A phenylalanine on a target helix lay between the first and third helices of a 65-residue minibinder, with nonpolar side chains and several charged ones making up much of the surrounding site. The target was a DNA-binding helix-turn-helix (HTH) domain-containing protein from Pseudomonadota. All structures and binding outcomes here were computed, not measured.

Target sequence: MRQQDMLRTAMKQSGQTRQRLAERLGVSRRTLDKWLLPETSRDFRRMPETALRLLAAQYGVRKSTGLGKPYDWSDPAITDDALILAVLRRAEFSDLVQLCIDQGLDRVKCRVETVLGLVPAAERPILARILARMLRSIDIALTDAAGQRDPA

Starting binder, the initial working design: MTPRQREILEKMLKNKAKEVPSVSLEFQEQMLQRFRDVVDESPDISEVNRYIMESFDYLGALAAQ

Modelled complex:
């Protein structure tokens, strides 16, 4: 789950406004608005670890929310890159799809060599084959979905 | 499960089944309908993942025949 989706989920489940959420997280409304911006915005700001931990403690919303496993069970302030490595290591197809939707396929692909370096040498060929097949299937499906929504 | 995640998983299953010439259109539709049923009936994403993985393994085995 992207941080913008986490913040929107917290507001939706609590019925709280942006102002009230900002107060609960101990930040200005302006800071919260910057956290809600797209990552491509020049004014976008990443949530600090303390805010991520508050969001988990107060609302039960974490980066792993909506995934099939609690990849961030030990630290709700997990970085996006650490989450990508955790999901790649487990190679759960449904979670890998959601990860590619949230983070972008290229960003996930860029971490494959890193995760392969973290597993025992005996596991590397098997994991590499599984991930290559999964990511190829995901790539094709994402391309097909884009074509149907924008056939031009 | 998000609507986008469901859409992508369904497309992946359809694409995989199309790669196997011995799989009839009727069987493809049965697999897709079973996927939709599993999504609607499942309390968590792990069961959906198990169905997708099993379906891919089965289709892969047929393709190797």
């Amino acid at each position: 789950m992207r941080q913008q989706d986490m913040l929107r989920t917290a507001m939706k489940q609590s019925g709280q406004t942006r102002q009230r959420l900002a107060e609960r997280l101990g930040v200005s409304r302006r800071t919260l608005d910057k956290w809600l911006l797209p990552e491509t915005s020049r004014d976008f700001r990443r949530m600090p670890e303390t805010a991520l931990r508050l969001l988990a403690a107060q609302y039960g919303v974490r980066k792993s929310t909506g995934l099939g496993k609690p990849y961030d069970w030990s630290d709700p302030a997990i970085t996006d890159d650490a989450l990508i490595l955790a999901v790649l290591r487990r190679a759960e197809f449904s979670d890998l799809v959601q990860l590619c939707i949230d983070q972008g396929l290229d960003r996930v692909k860029c971490r494959v060599e890193t995760v392969l370096g973290l597993v025992p040498a005996a596991e590397r060929p098997i994991l590499a084959r599984i991930l290559a097949r999964m990511l190829r299937s995901i790539d094709i499906a994402l391309t097909d979905a884009a074509g149907q929504r924008d056939p031009a | 499960m998000t609507p986008r995640q469901r859409e992508i998983l369904e497309k992946m299953l359809k694409n995989k089944a199309k790669e196997v010439p011995s799989v009839s259109l009727e069987f493809q539709e049965q697999m897709l309908q079973r996927f939709r049923d599993v999504v609607d009936e499942s309390p968590d994403i792990s069961e959906v993942n198990r169905y997708i993985m099993e379906s891919f393994d089965y289709l892969g085995a047929l393709a190797a025949q």

The first mutant, isoleucine 8 to valine, was predicted to reduce affinity. In binder helix 1, Ile8 had rested against target Val97, Ala141 and Leu142. Valine lost Ala141, and binder Lys11 lost its contact with target Ala145. Being one carbon smaller, valine probably underfilled this nonpolar patch, and isoleucine stayed.

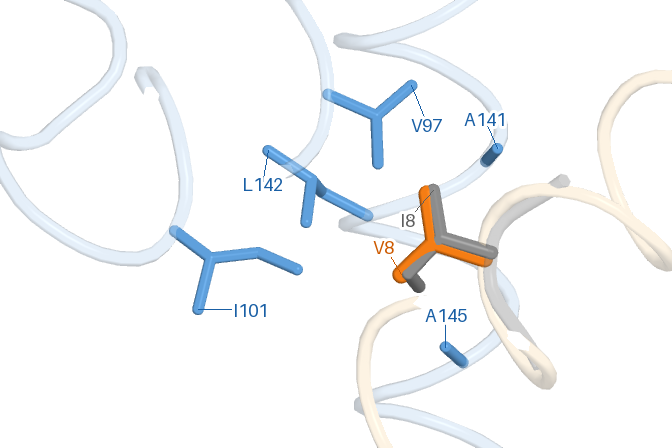
Isoleucine 8 to valine, with the old side chain gray, the new one orange, and target residues including Val97, Ala141 and Leu142 blue. The close-ups each come from a single predicted structure, whose polar contacts are dashed; the description keeps to bonds found in a majority of the models.

Lysine 11 to leucine left the binder gripping the target more tightly in the model. This helix 1 position gave up a hydrogen bond to target Gln148 but still covered Ala141 and Ala145. Their methyl groups plausibly suited a substantial hydrocarbon side chain better than a charged one. Leu11 joined the working design.

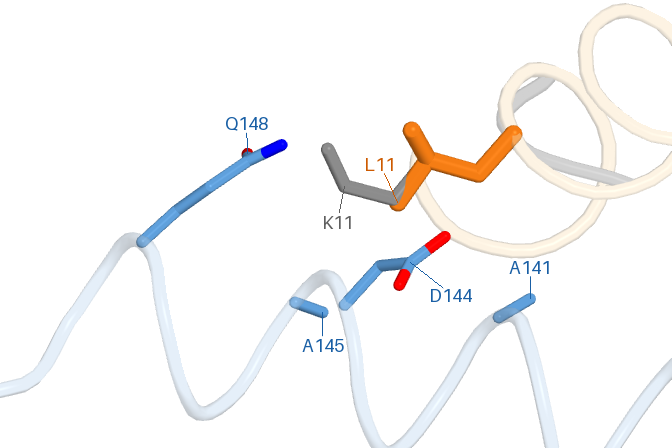
Lysine 11 to leucine beside target Ala141, Ala145 and Gln148.

Phenylalanine 56 to tyrosine was expected to come out behind the working design. In binder helix 3, the ring still met target Phe93 but no longer Ser137. The added hydroxyl may have been hard to accommodate without shifting the ring, and phenylalanine was retained.

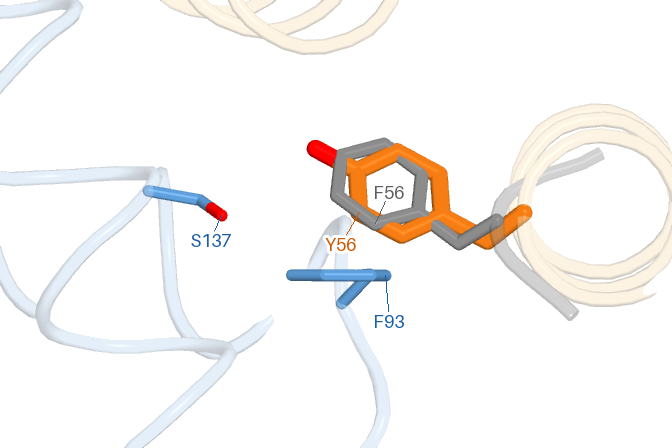
Phenylalanine 56 to tyrosine with target Phe93 and Ser137.

Arginine 4 to leucine, paired with leucine 11 to alanine, was flagged for a large predicted loss of affinity. In helix 1, Leu4 kept contact with target Ile101 and removed a positive charge near target Arg149. Ala11, however, only grazed target Ala141 and lost Ala145. That lost packing offered a plausible explanation, but neither substitution was tried alone. Both were dropped.

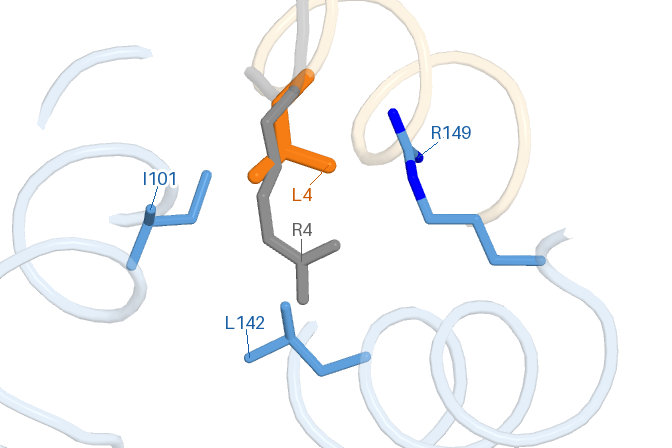
Arginine 4 to leucine near target Ile101, Leu142 and Arg149.

Glycine 60 to aspartate was an affinity-enhancing substitution in the modelled complex. Glycine had made no lasting target contact from helix 3, whereas aspartate formed a salt bridge with target Arg133. Binder Phe56 also settled against that arginine, and binder Asn49 gained a hydrogen bond to target Ser94. The charge pair may have steadied the arginine beside the ring. Asp60 was carried forward.

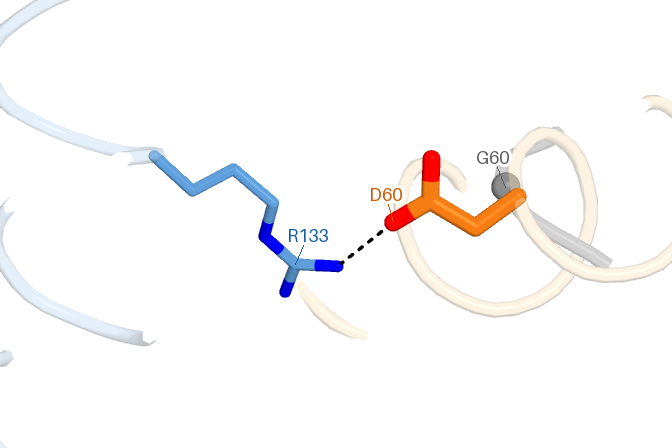
Glycine 60 to aspartate with target Arg133.

Asparagine 49 to arginine, together with phenylalanine 56 to tyrosine, was predicted to leave binding much weaker. In helix 3, Asn49 had hydrogen-bonded to target Ser94, while Phe56 had touched target Phe93, Arg133 and Ser137. The mutant could not be placed reliably, so its contacts were unknown. Tyrosine alone had cost less in an earlier design, hinting that the bulky arginine added to the damage. Neither was kept.

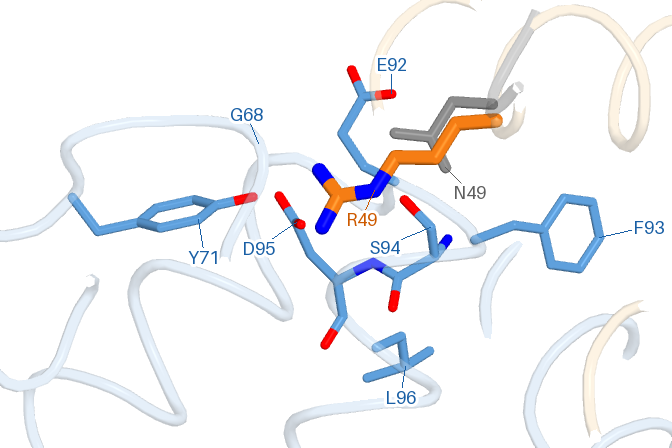
Asparagine 49 to arginine, laid onto the earlier design's pose, near target Glu92, Phe93 and Ser94.

Leucine 11 to valine was computed to fall far behind the working design. Valine reached target Ala141 but not Ala145, and the links from binder Asn49 to target Ser94's side chain and from binder Phe56 to target Arg133 disappeared. Nonpolar character apparently was not enough without the length to span both alanines, so leucine stayed.

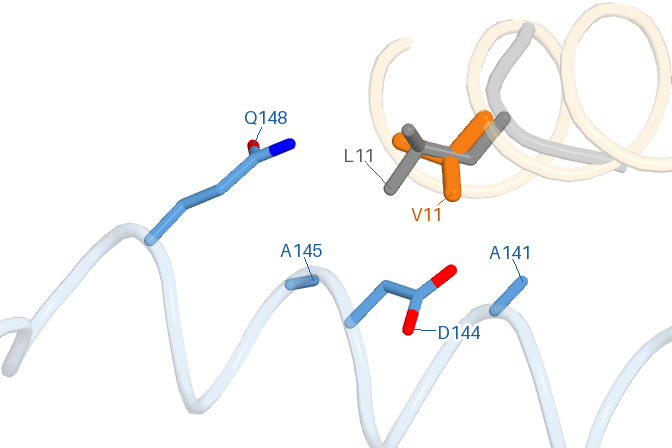
Leucine 11 to valine beside target Ala141, Asp144 and Ala145.

For leucine 9 to tyrosine with isoleucine 52 to phenylalanine, the prediction was a large affinity loss. Tyr9 in helix 1 kept target Val97 but lost Ser94, while Phe52 in helix 3 still met target Phe93. Binder Ile8 and Leu11 gained packing, but hydrogen bonds from binder Thr2 to target Gln98 and from binder Asn49 to the target's Ser94 backbone broke. One or both rings may have shifted how the helices sat, and the pair was set aside.

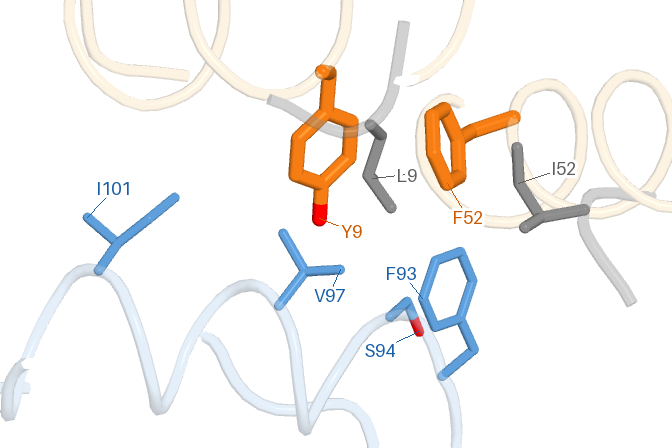
Leucine 9 to tyrosine and isoleucine 52 to phenylalanine with target Phe93, Ser94 and Val97.

Aspartate 60 to glutamate reduced the modelled affinity. Glutamate preserved the salt bridge to target Arg133 and added packing against it, so the contacts did not explain the result. Ordering a longer, more flexible side chain may have carried a cost. Aspartate remained.

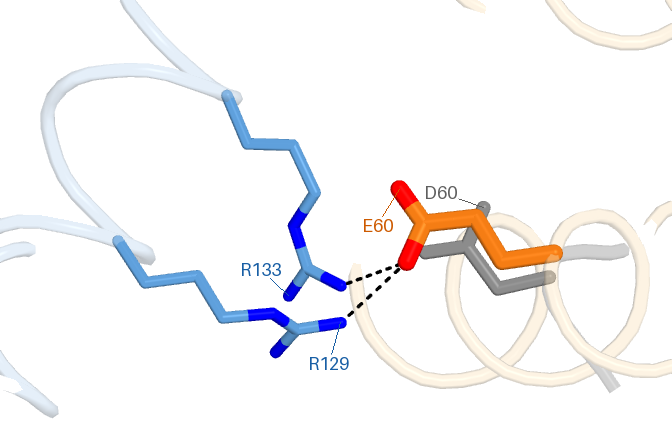
Aspartate 60 to glutamate near target Arg129 and Arg133.

Phenylalanine 56 to aspartate, combined with aspartate 57 to tryptophan, was expected to leave the binder holding far less tightly. In helix 3, Phe56 had lain against target Phe93, Arg133 and Ser137, and Asp57 had formed a salt bridge with Arg133. No dependable arrangement emerged for the mutant. Losing the ring, the salt bridge or both could have been responsible, and neither substitution was adopted.

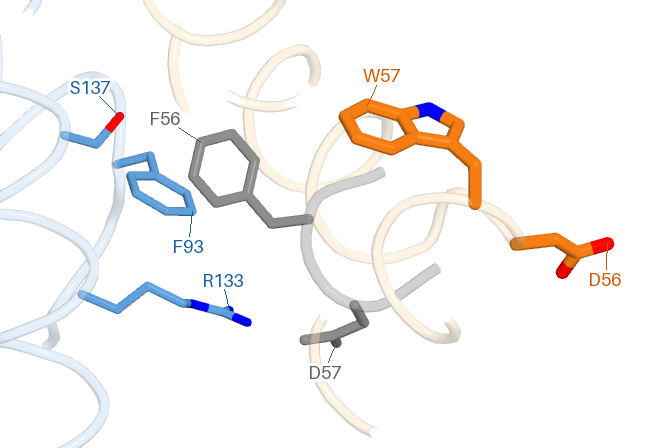
Phenylalanine 56 to aspartate and aspartate 57 to tryptophan, laid onto the earlier design's pose, with target Phe93, Arg133 and Ser137.

Glutamine 5 to lysine was predicted to trail the working design. This helix 1 side chain still leaned on target Gln98, but its hydrogen bond moved from the backbone of target Ser94 to that of Gly66, in a target loop. Binder Thr2 also lost its bond to Gln98. The new bond seemed a poor trade, and glutamine stayed.

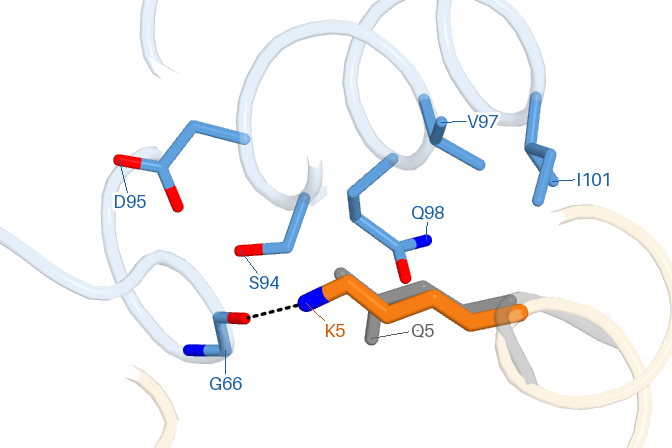
Glutamine 5 to lysine among target Gly66, Ser94 and Gln98.

Methionine 12 to leucine registered as a possible affinity loss in the model. From helix 1, methionine had reached target Phe93, Val97, Ser137 and Ile138. Leucine exchanged Val97 for Ala141, while in binder helix 3, Asn49 lost a hydrogen bond to target Ser94 and Phe56 left target Arg133. The unbranched methionine probably fitted this space better and was retained.

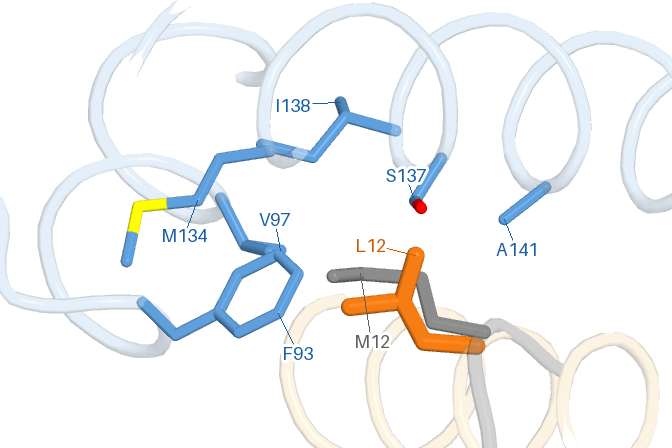
Methionine 12 to leucine with target Phe93, Val97, Ile138 and Ala141.

Glutamate 19 to threonine lowered the computed affinity. Glu19, farther along helix 1, had formed a salt bridge with target Arg136, whereas threonine found no stable partner. The same Asn49 and Phe56 contacts lapsed again. A short, neutral side chain presumably lacked the reach and charge needed here, so glutamate was kept.

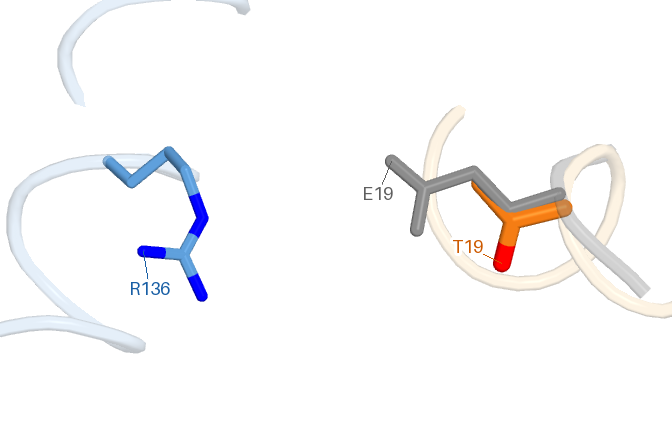
Glutamate 19 to threonine near target Arg136.

Threonine 2 to serine, together with phenylalanine 27 to arginine, was predicted to tighten binding. In the binder's opening loop, serine preserved the hydrogen bond to target Gln98. Position 27, in helix 2, had no persistent target contact before or after. The contacts did not account for the gain, and neither substitution could be credited alone. Both entered the working design.

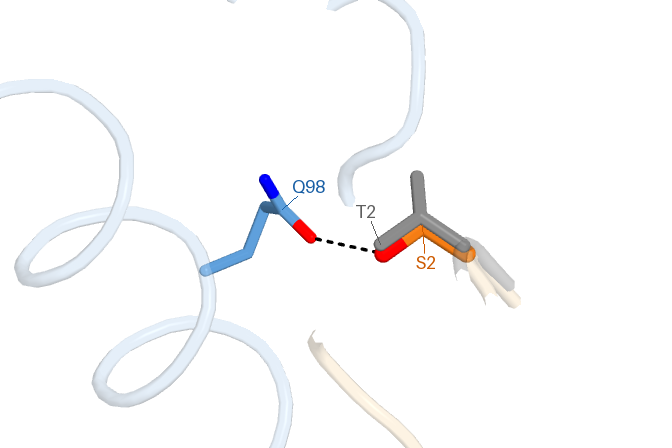
Threonine 2 to serine with target Gln98.

Isoleucine 52 to methionine was expected to come out ahead of the working design. Both side chains met target Phe93 from helix 3. Binder Gln5 gained packing on target Ser94, as did binder Leu9 on Phe93, while binder Asn49 and Met53 lost packing on target Glu92 and Met134, respectively. A flexible chain with no branch near the backbone may have let its neighbors settle around Phe93. Met52 was carried forward.

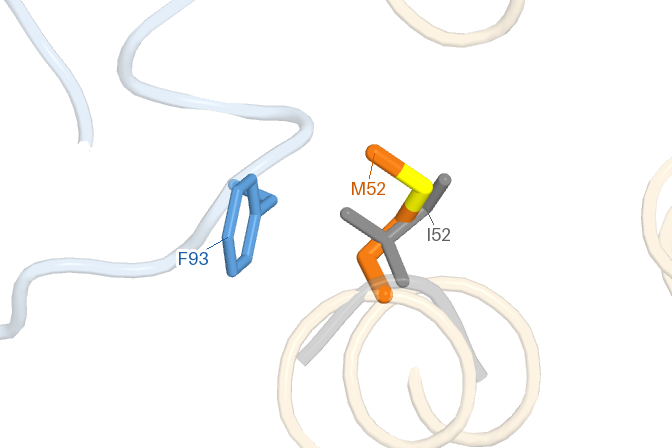
Isoleucine 52 to methionine beside target Phe93.

For methionine 52 to glutamine, the prediction was little or no change in affinity. Glutamine also lay against target Phe93, suggesting that length and flexibility mattered more here than a strictly nonpolar side chain. Methionine stayed.

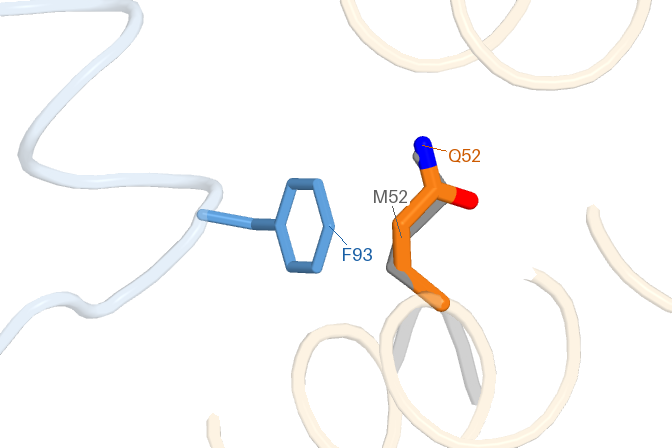
Methionine 52 to glutamine beside target Phe93.

The best design overall combined threonine 2 to serine, lysine 11 to leucine, phenylalanine 27 to arginine, isoleucine 52 to methionine and glycine 60 to aspartate. Its predicted binding ranked far above that of the start, and its interface was modelled with confidence.

Final binder: MSPRQREILELMLKNKAKEVPSVSLERQEQMLQRFRDVVDESPDISEVNRYMMESFDYLDALAAQ

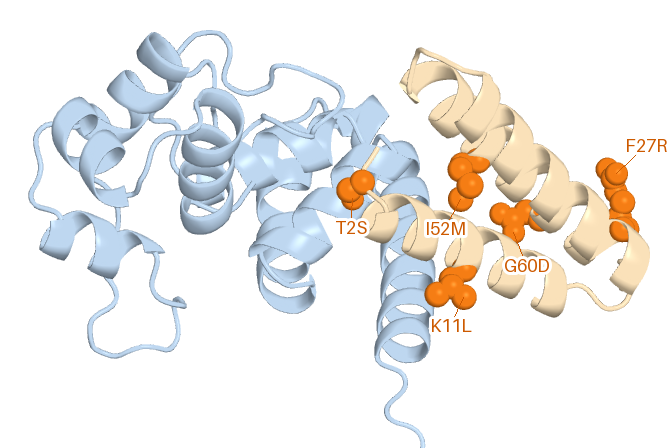
The whole final complex, with the target pale blue, the binder pale orange and side chains that differ from the start as orange spheres.

The predictions favored a binder that fitted two helices closely around target Phe93 and the adjoining nonpolar surface. On binder helix 1, that meant side chains with enough reach: isoleucine at 8, leucine at 11 across target Ala141 and Ala145, and methionine at 12, with Leu9 alongside. On helix 3, they favored phenylalanine at 56 and a flexible methionine or glutamine at 52. Around this core, the preferred designs kept a hydroxyl at 2 for target Gln98, amides at 5 and 49 for target Ser94, glutamate at 19 for target Arg136, and aspartates at 57 and 60 for target Arg133.

They disfavored shortening binder positions 8 or 11, removing the acid at 19, and placing lysine at 5. Even conservative swaps, such as leucine at 12, tyrosine at 56 or glutamate at 60, cost predicted affinity. Arginine at 49, aromatic rings at 9 and 52, and aspartate at 56 with tryptophan at 57 also looked best avoided, although that evidence came only from paired substitutions.